# Shaping a minibinder for a GIY-YIG domain protein

The target is a GIY-YIG domain-containing protein from Desulfovibrionaceae: MFKQKNWPFTGKSGTEYTLGIFAKTRPIPEYGGVYILAYTHPRGHRAGFKVNVLYIGKTRNFRKELENPPQADRLWEGNWNCIYLLRIDEPERRKEVLADLVAGNEISCQ

The starting design is a 73-residue minibinder: NEEEEEEEEQERADRDMDKILKLIMRLIRRGASPEESEERIYELVDKYGLLEMDARTLYYFVLEVFFGIEVEQ

The site includes the target's strand residues Y39 to P42 and the loop that follows, R43 to R46. It also takes in the target's N-terminal M1 and F2, along with W76, N79 and N81, among others. All structures and binding outcomes here come from computation, not experiment.

Each trial makes a substitution in the best design so far, called the incumbent. The starting design cannot be placed reliably on the target, so its contacts are unknown.

## The start of helix 1 and the binder's tail

Would you expect Q10N, which shortens a glutamine in binder helix 1, to destabilise the complex? No, predicted stability stays about the same. The amide now sits closer to the backbone, and the binder's placement remains uncertain.

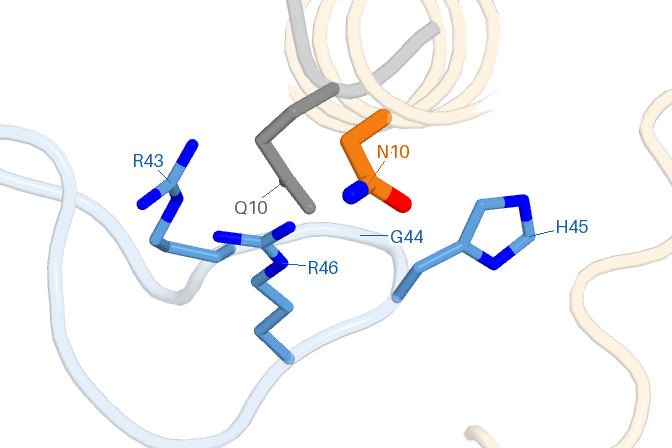
Q10N near target R43, G44, H45 and R46, with the old side chain gray, the new one orange and target residues blue. These views use one predicted model apiece and draw its polar contacts as dashes; a bond that most other predictions lack is treated as absent in the text.

Does binding get worse or better with E72N, which removes a negative charge from the binder's tail? Most likely neither, according to the prediction. No dependable pose emerges, and the starting design stays.

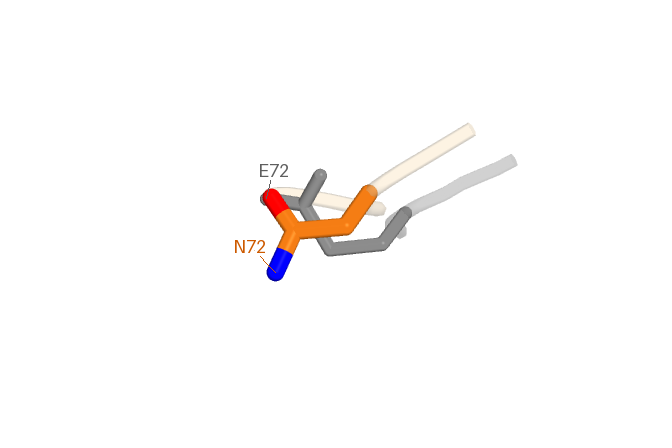
E72N, with no target residue close enough to draw.

Does E9A, which trades an acid in binder helix 1 for alanine, gain or lose affinity against the incumbent? Neither; computed affinity is roughly conserved. Alanine generally suits helices, but here it does not settle the binder on the target.

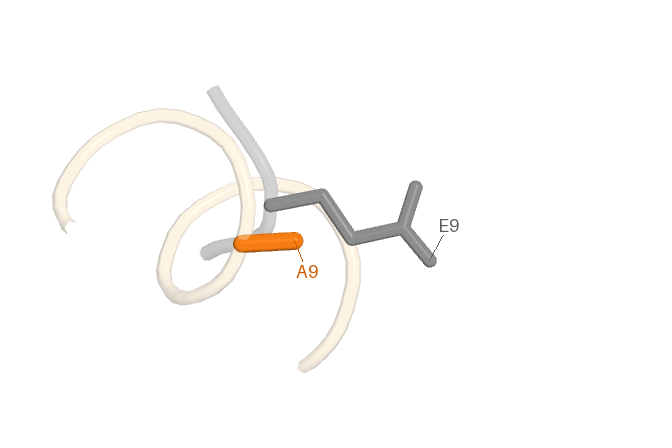
E9A, with no target residue within drawing range.

Would Q10E, which turns the binder's amide into an acid of similar size, disrupt binding? No, modelled binding looks undisturbed. The pose is still unresolved, so the new charge has no identifiable partner.

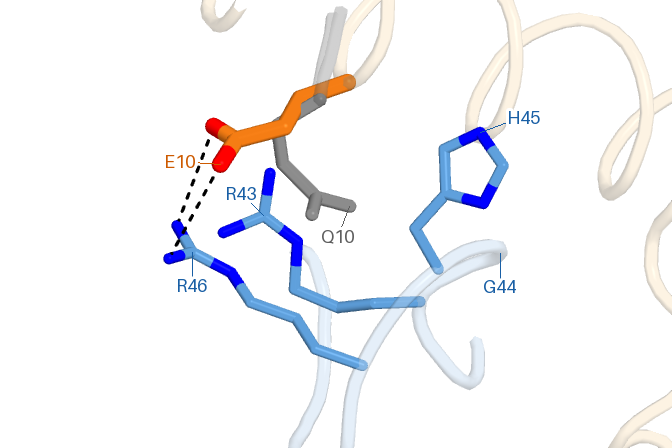
Q10E beside target residues R43 to R46.

## Along helices 1 and 3

L21R puts a long, charged side chain in place of a leucine in binder helix 1. Does it help, hurt or make no difference? It hurts predicted binding and is dropped. Neither version has a reliable pose, so contacts cannot explain the loss, although the position may need a nonpolar side chain.

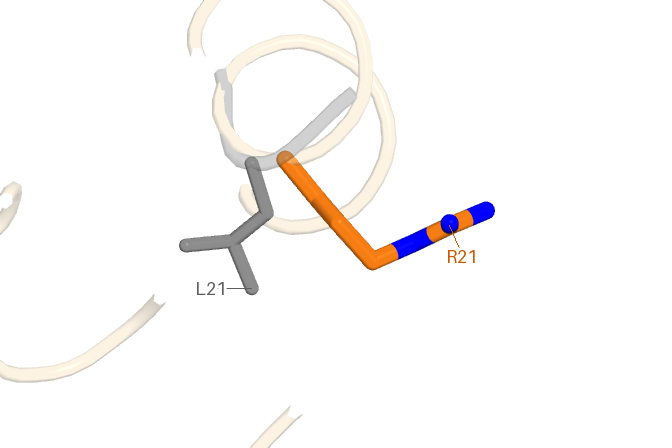
L21R, with the old binder laid onto the new pose and no target residue near enough to draw.

Would you expect F61Y, which adds a hydroxyl to an aromatic ring in binder helix 3, to destabilise the complex? No, computed stability hardly moves. The ring's surroundings remain uncertain, and the incumbent keeps its phenylalanine.

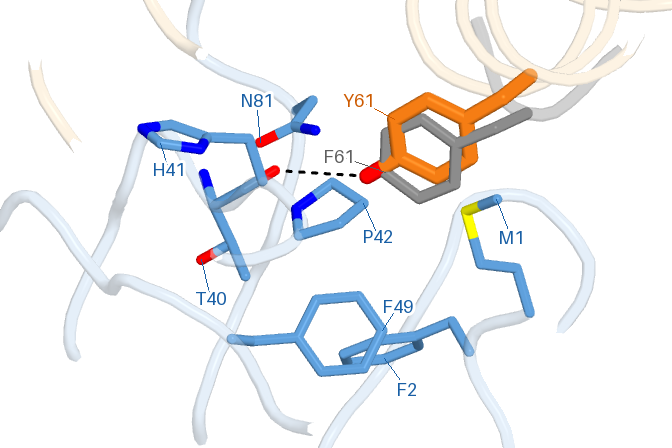
F61Y among target M1, F2, T40, H41, P42, F49 and N81.

Is binding worse or better with Q10L, which makes this binder position hydrophobic? Most likely neither, as modelled. Like asparagine and glutamate before it, leucine fails to establish a clear pose.

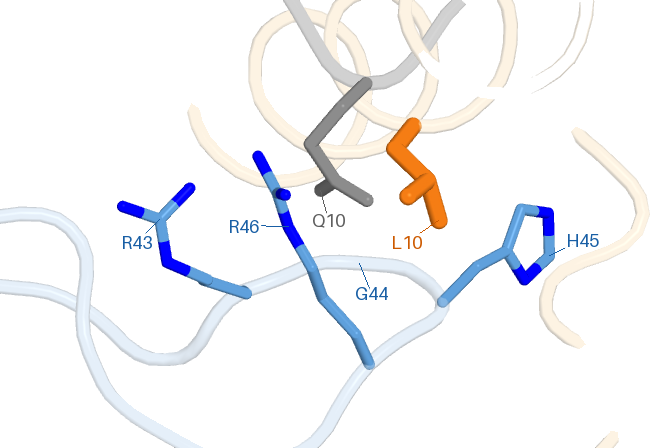
Q10L alongside target residues R43 to R46.

A13E replaces a methyl group in binder helix 1 with a longer, acidic side chain. Is affinity gained or lost? Neither; predicted affinity holds about level. With the placement still in doubt, this says little about the room available in a formed interface.

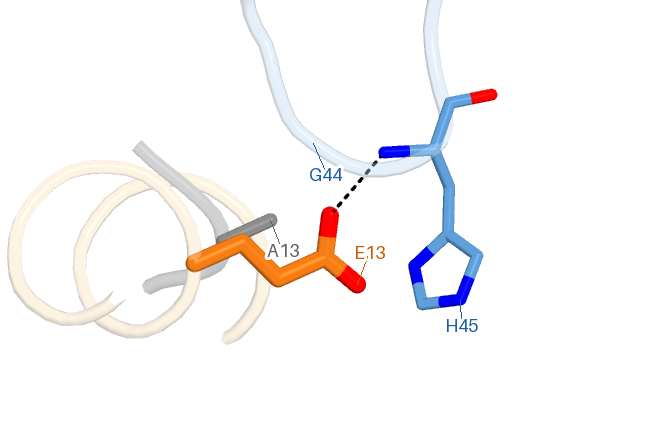
A13E near target G44 and H45.

Would D18R, which reverses a charge in binder helix 1, disrupt binding? No, binding looks undisturbed in the prediction. There is no trustworthy pose with either charge, and the starting design remains the incumbent.

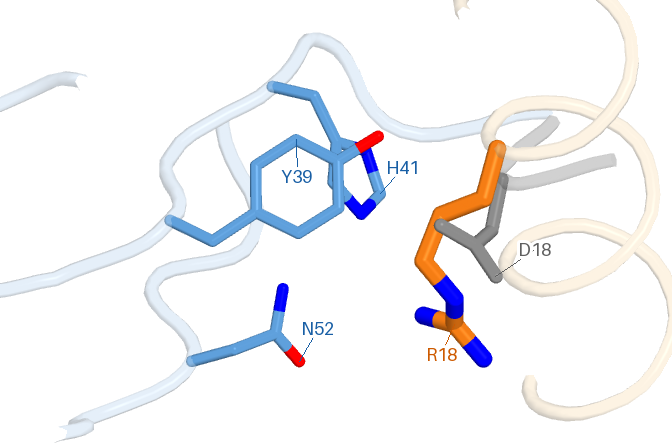
D18R with target Y39, H41 and N52.

M25Q swaps a methionine in binder helix 1 for a polar amide of similar length. Is that helpful, harmful or neutral? Helpful: predicted binding improves, and this variant becomes the incumbent. The binder now has a credible pose, in which its Q25 hydrogen bonds to target N79. Glutamine can both donate and accept hydrogen bonds, which probably suits this polar spot better than methionine does.

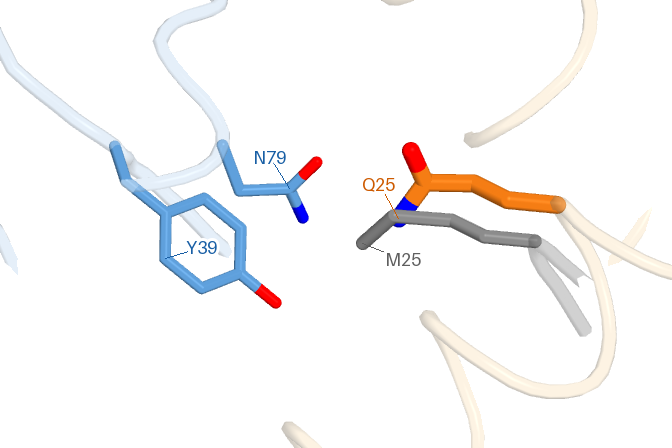
M25Q with target Y39 and N79.

## The target's Y39 and N-terminus

In the new incumbent, binder D18 lies against target Y39 and hydrogen bonds to it. Would you expect D18L to destabilise the complex? Yes, the complex is predicted to be much less stable, and the substitution is rejected. The pose becomes uncertain again, plausibly because leucine's side chain cannot form that hydrogen bond. D18R may have seemed harmless because the starting design had no settled interface to lose.

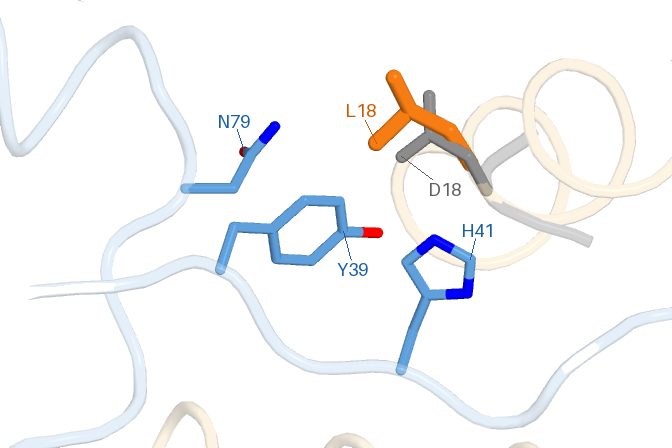
D18L with target Y39, H41 and N79.

Binder E64, in helix 3, rests on target M1 and hydrogen bonds to its backbone. Does binding get worse or better with E64G? Worse, by the prediction, so E64 stays. The variant can no longer be placed with confidence. Glycine removes the side chain and tends to loosen helices, and either effect could account for the loss.

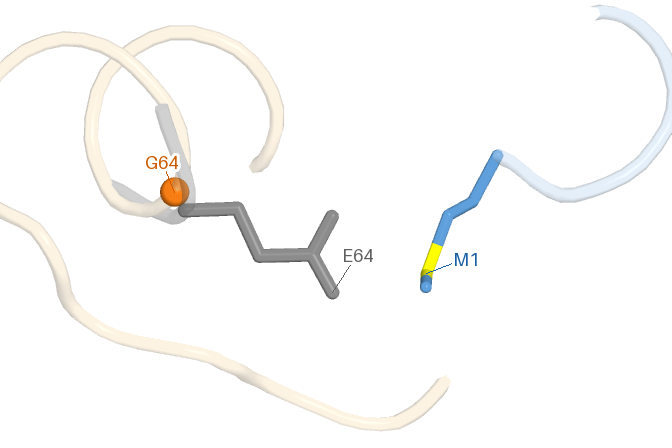
E64G beside target M1.

## Around the target's Y39 to R46 stretch

Binder Y48, in a loop, only grazes target H45. Does Y48S gain or lose affinity against the incumbent? It gains a great deal of predicted affinity and is carried forward with M25Q.

The serine itself makes no lasting contact with the target, but the interface shifts elsewhere. Binder M17 moves from target H41 onto P42 and R43, and the backbone of binder D18 gains a hydrogen bond to target Y39. Binder L50 leaves target G44 and H45. One reading is that removing the bulky ring lets helix 1 seat itself better.

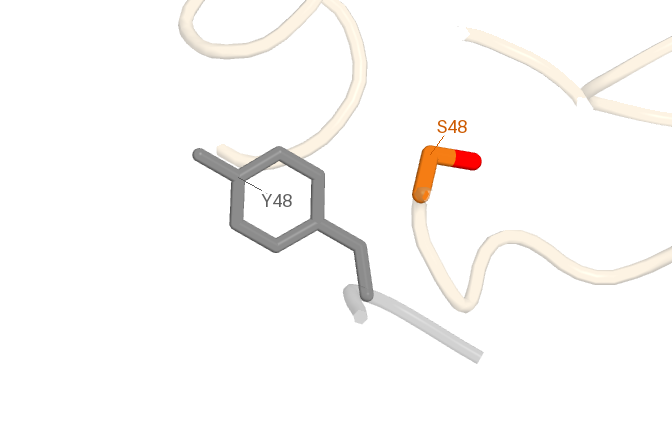
Y48S, with the old binder overlaid on the new pose and no target residue close enough to show.

Binder Q10 now lies along target R43 and R46, hydrogen bonding to R46 and the backbone of target G44. Would Q10N disrupt binding in this setting? No, computed binding looks undisturbed, and the incumbent stands.

The shorter N10 keeps only its packing against target R46, and binder M17 loses touch with target G44. Meanwhile, binder D14 gains a salt bridge to target R46, which may offset those losses.

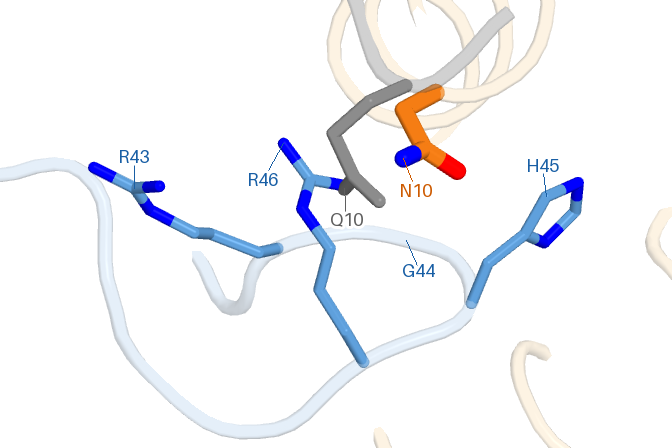
Q10N with target R43, G44, H45 and R46.

Binder D18 sits against target Y39 and H41, hydrogen bonding to Y39 through both side chain and backbone. Does D18S help, hurt or leave things level? It is neutral for predicted binding, so D18 is retained. Serine preserves all of these contacts. Set beside D18L, this suggests that the formed interface needs a small hydrogen-bonding group here more than a negative charge.

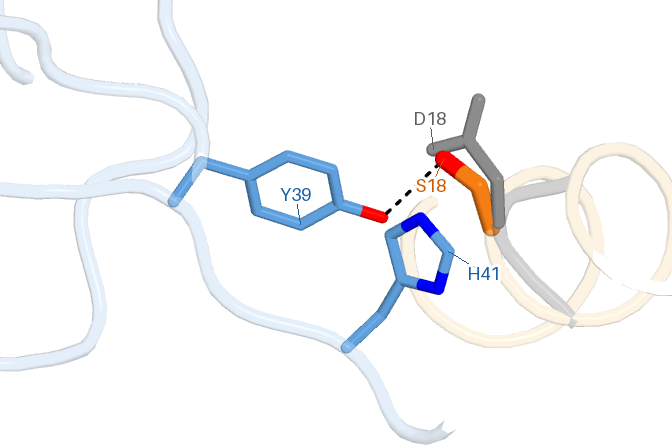
D18S next to target Y39 and H41.

## The binder's N-terminal loop

Binder E5 belongs to a run of glutamates and has no persistent contact with the target. Would you expect E5T to destabilise the complex? No, the complex is predicted to be stabilised, and the variant becomes the incumbent.

Threonine finds no steady partner either. Elsewhere, binder K22 stops touching target N79, and binder D54 loses a hydrogen bond to target H45, though it bonds to that residue's backbone in the resulting design. These contacts do not explain the gain.

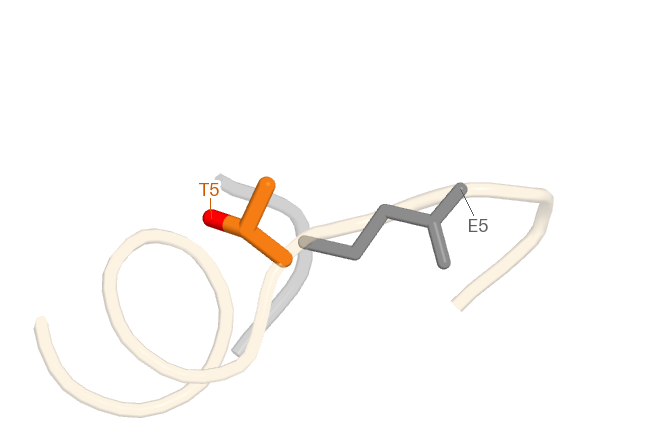
E5T, with no target residue near enough to show.

## The whole interface

The overall best design carries M25Q, Y48S and E5T: NEEETEEEEQERADRDMDKILKLIQRLIRRGASPEESEERIYELVDKSGLLEMDARTLYYFVLEVFFGIEVEQ

It has a confidently modelled interface and is predicted to bind far better than the starting design.

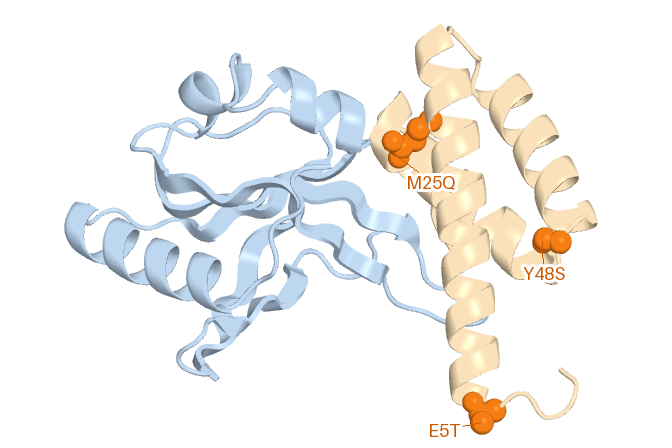
The whole final complex, with the target pale blue, the binder pale orange and the side chains changed by M25Q, Y48S and E5T as orange spheres.

What does this target want from a binder? Along helix 1, the predictions favor hydrogen-bonding side chains at binder positions 18 and 25. Aspartate or serine at 18 engages target Y39, while glutamine at 25 bonds to target N81 and the backbone of N79. Nonpolar residues sit alongside them, with binder M17 against target P42 to G44 and binder L21 against target Y39 and H41.

Farther out, binder D14 forms a salt bridge with target R43, and binder R29 bonds to the backbone of target W76, although no trial tests either. Binder Q10 reaches the target's R43 to R46 loop, where asparagine is expected to serve about as well.

On helix 3, the predictions favor glutamate over glycine at position 64, which in the final design touches target M1 and F2 and bonds to the F2 backbone. Binder T57, L58 and F61 cover target P42, and binder F61 and V65 meet target F2. This suggests a preference for largely nonpolar surface, though it rests on the modelled structure alone.

Away from direct contact, the predictions favor serine over tyrosine at binder position 48 and threonine over glutamate at 5. The choices they weigh against are arginine at 21, glycine at 64 and, most strongly, leucine at 18.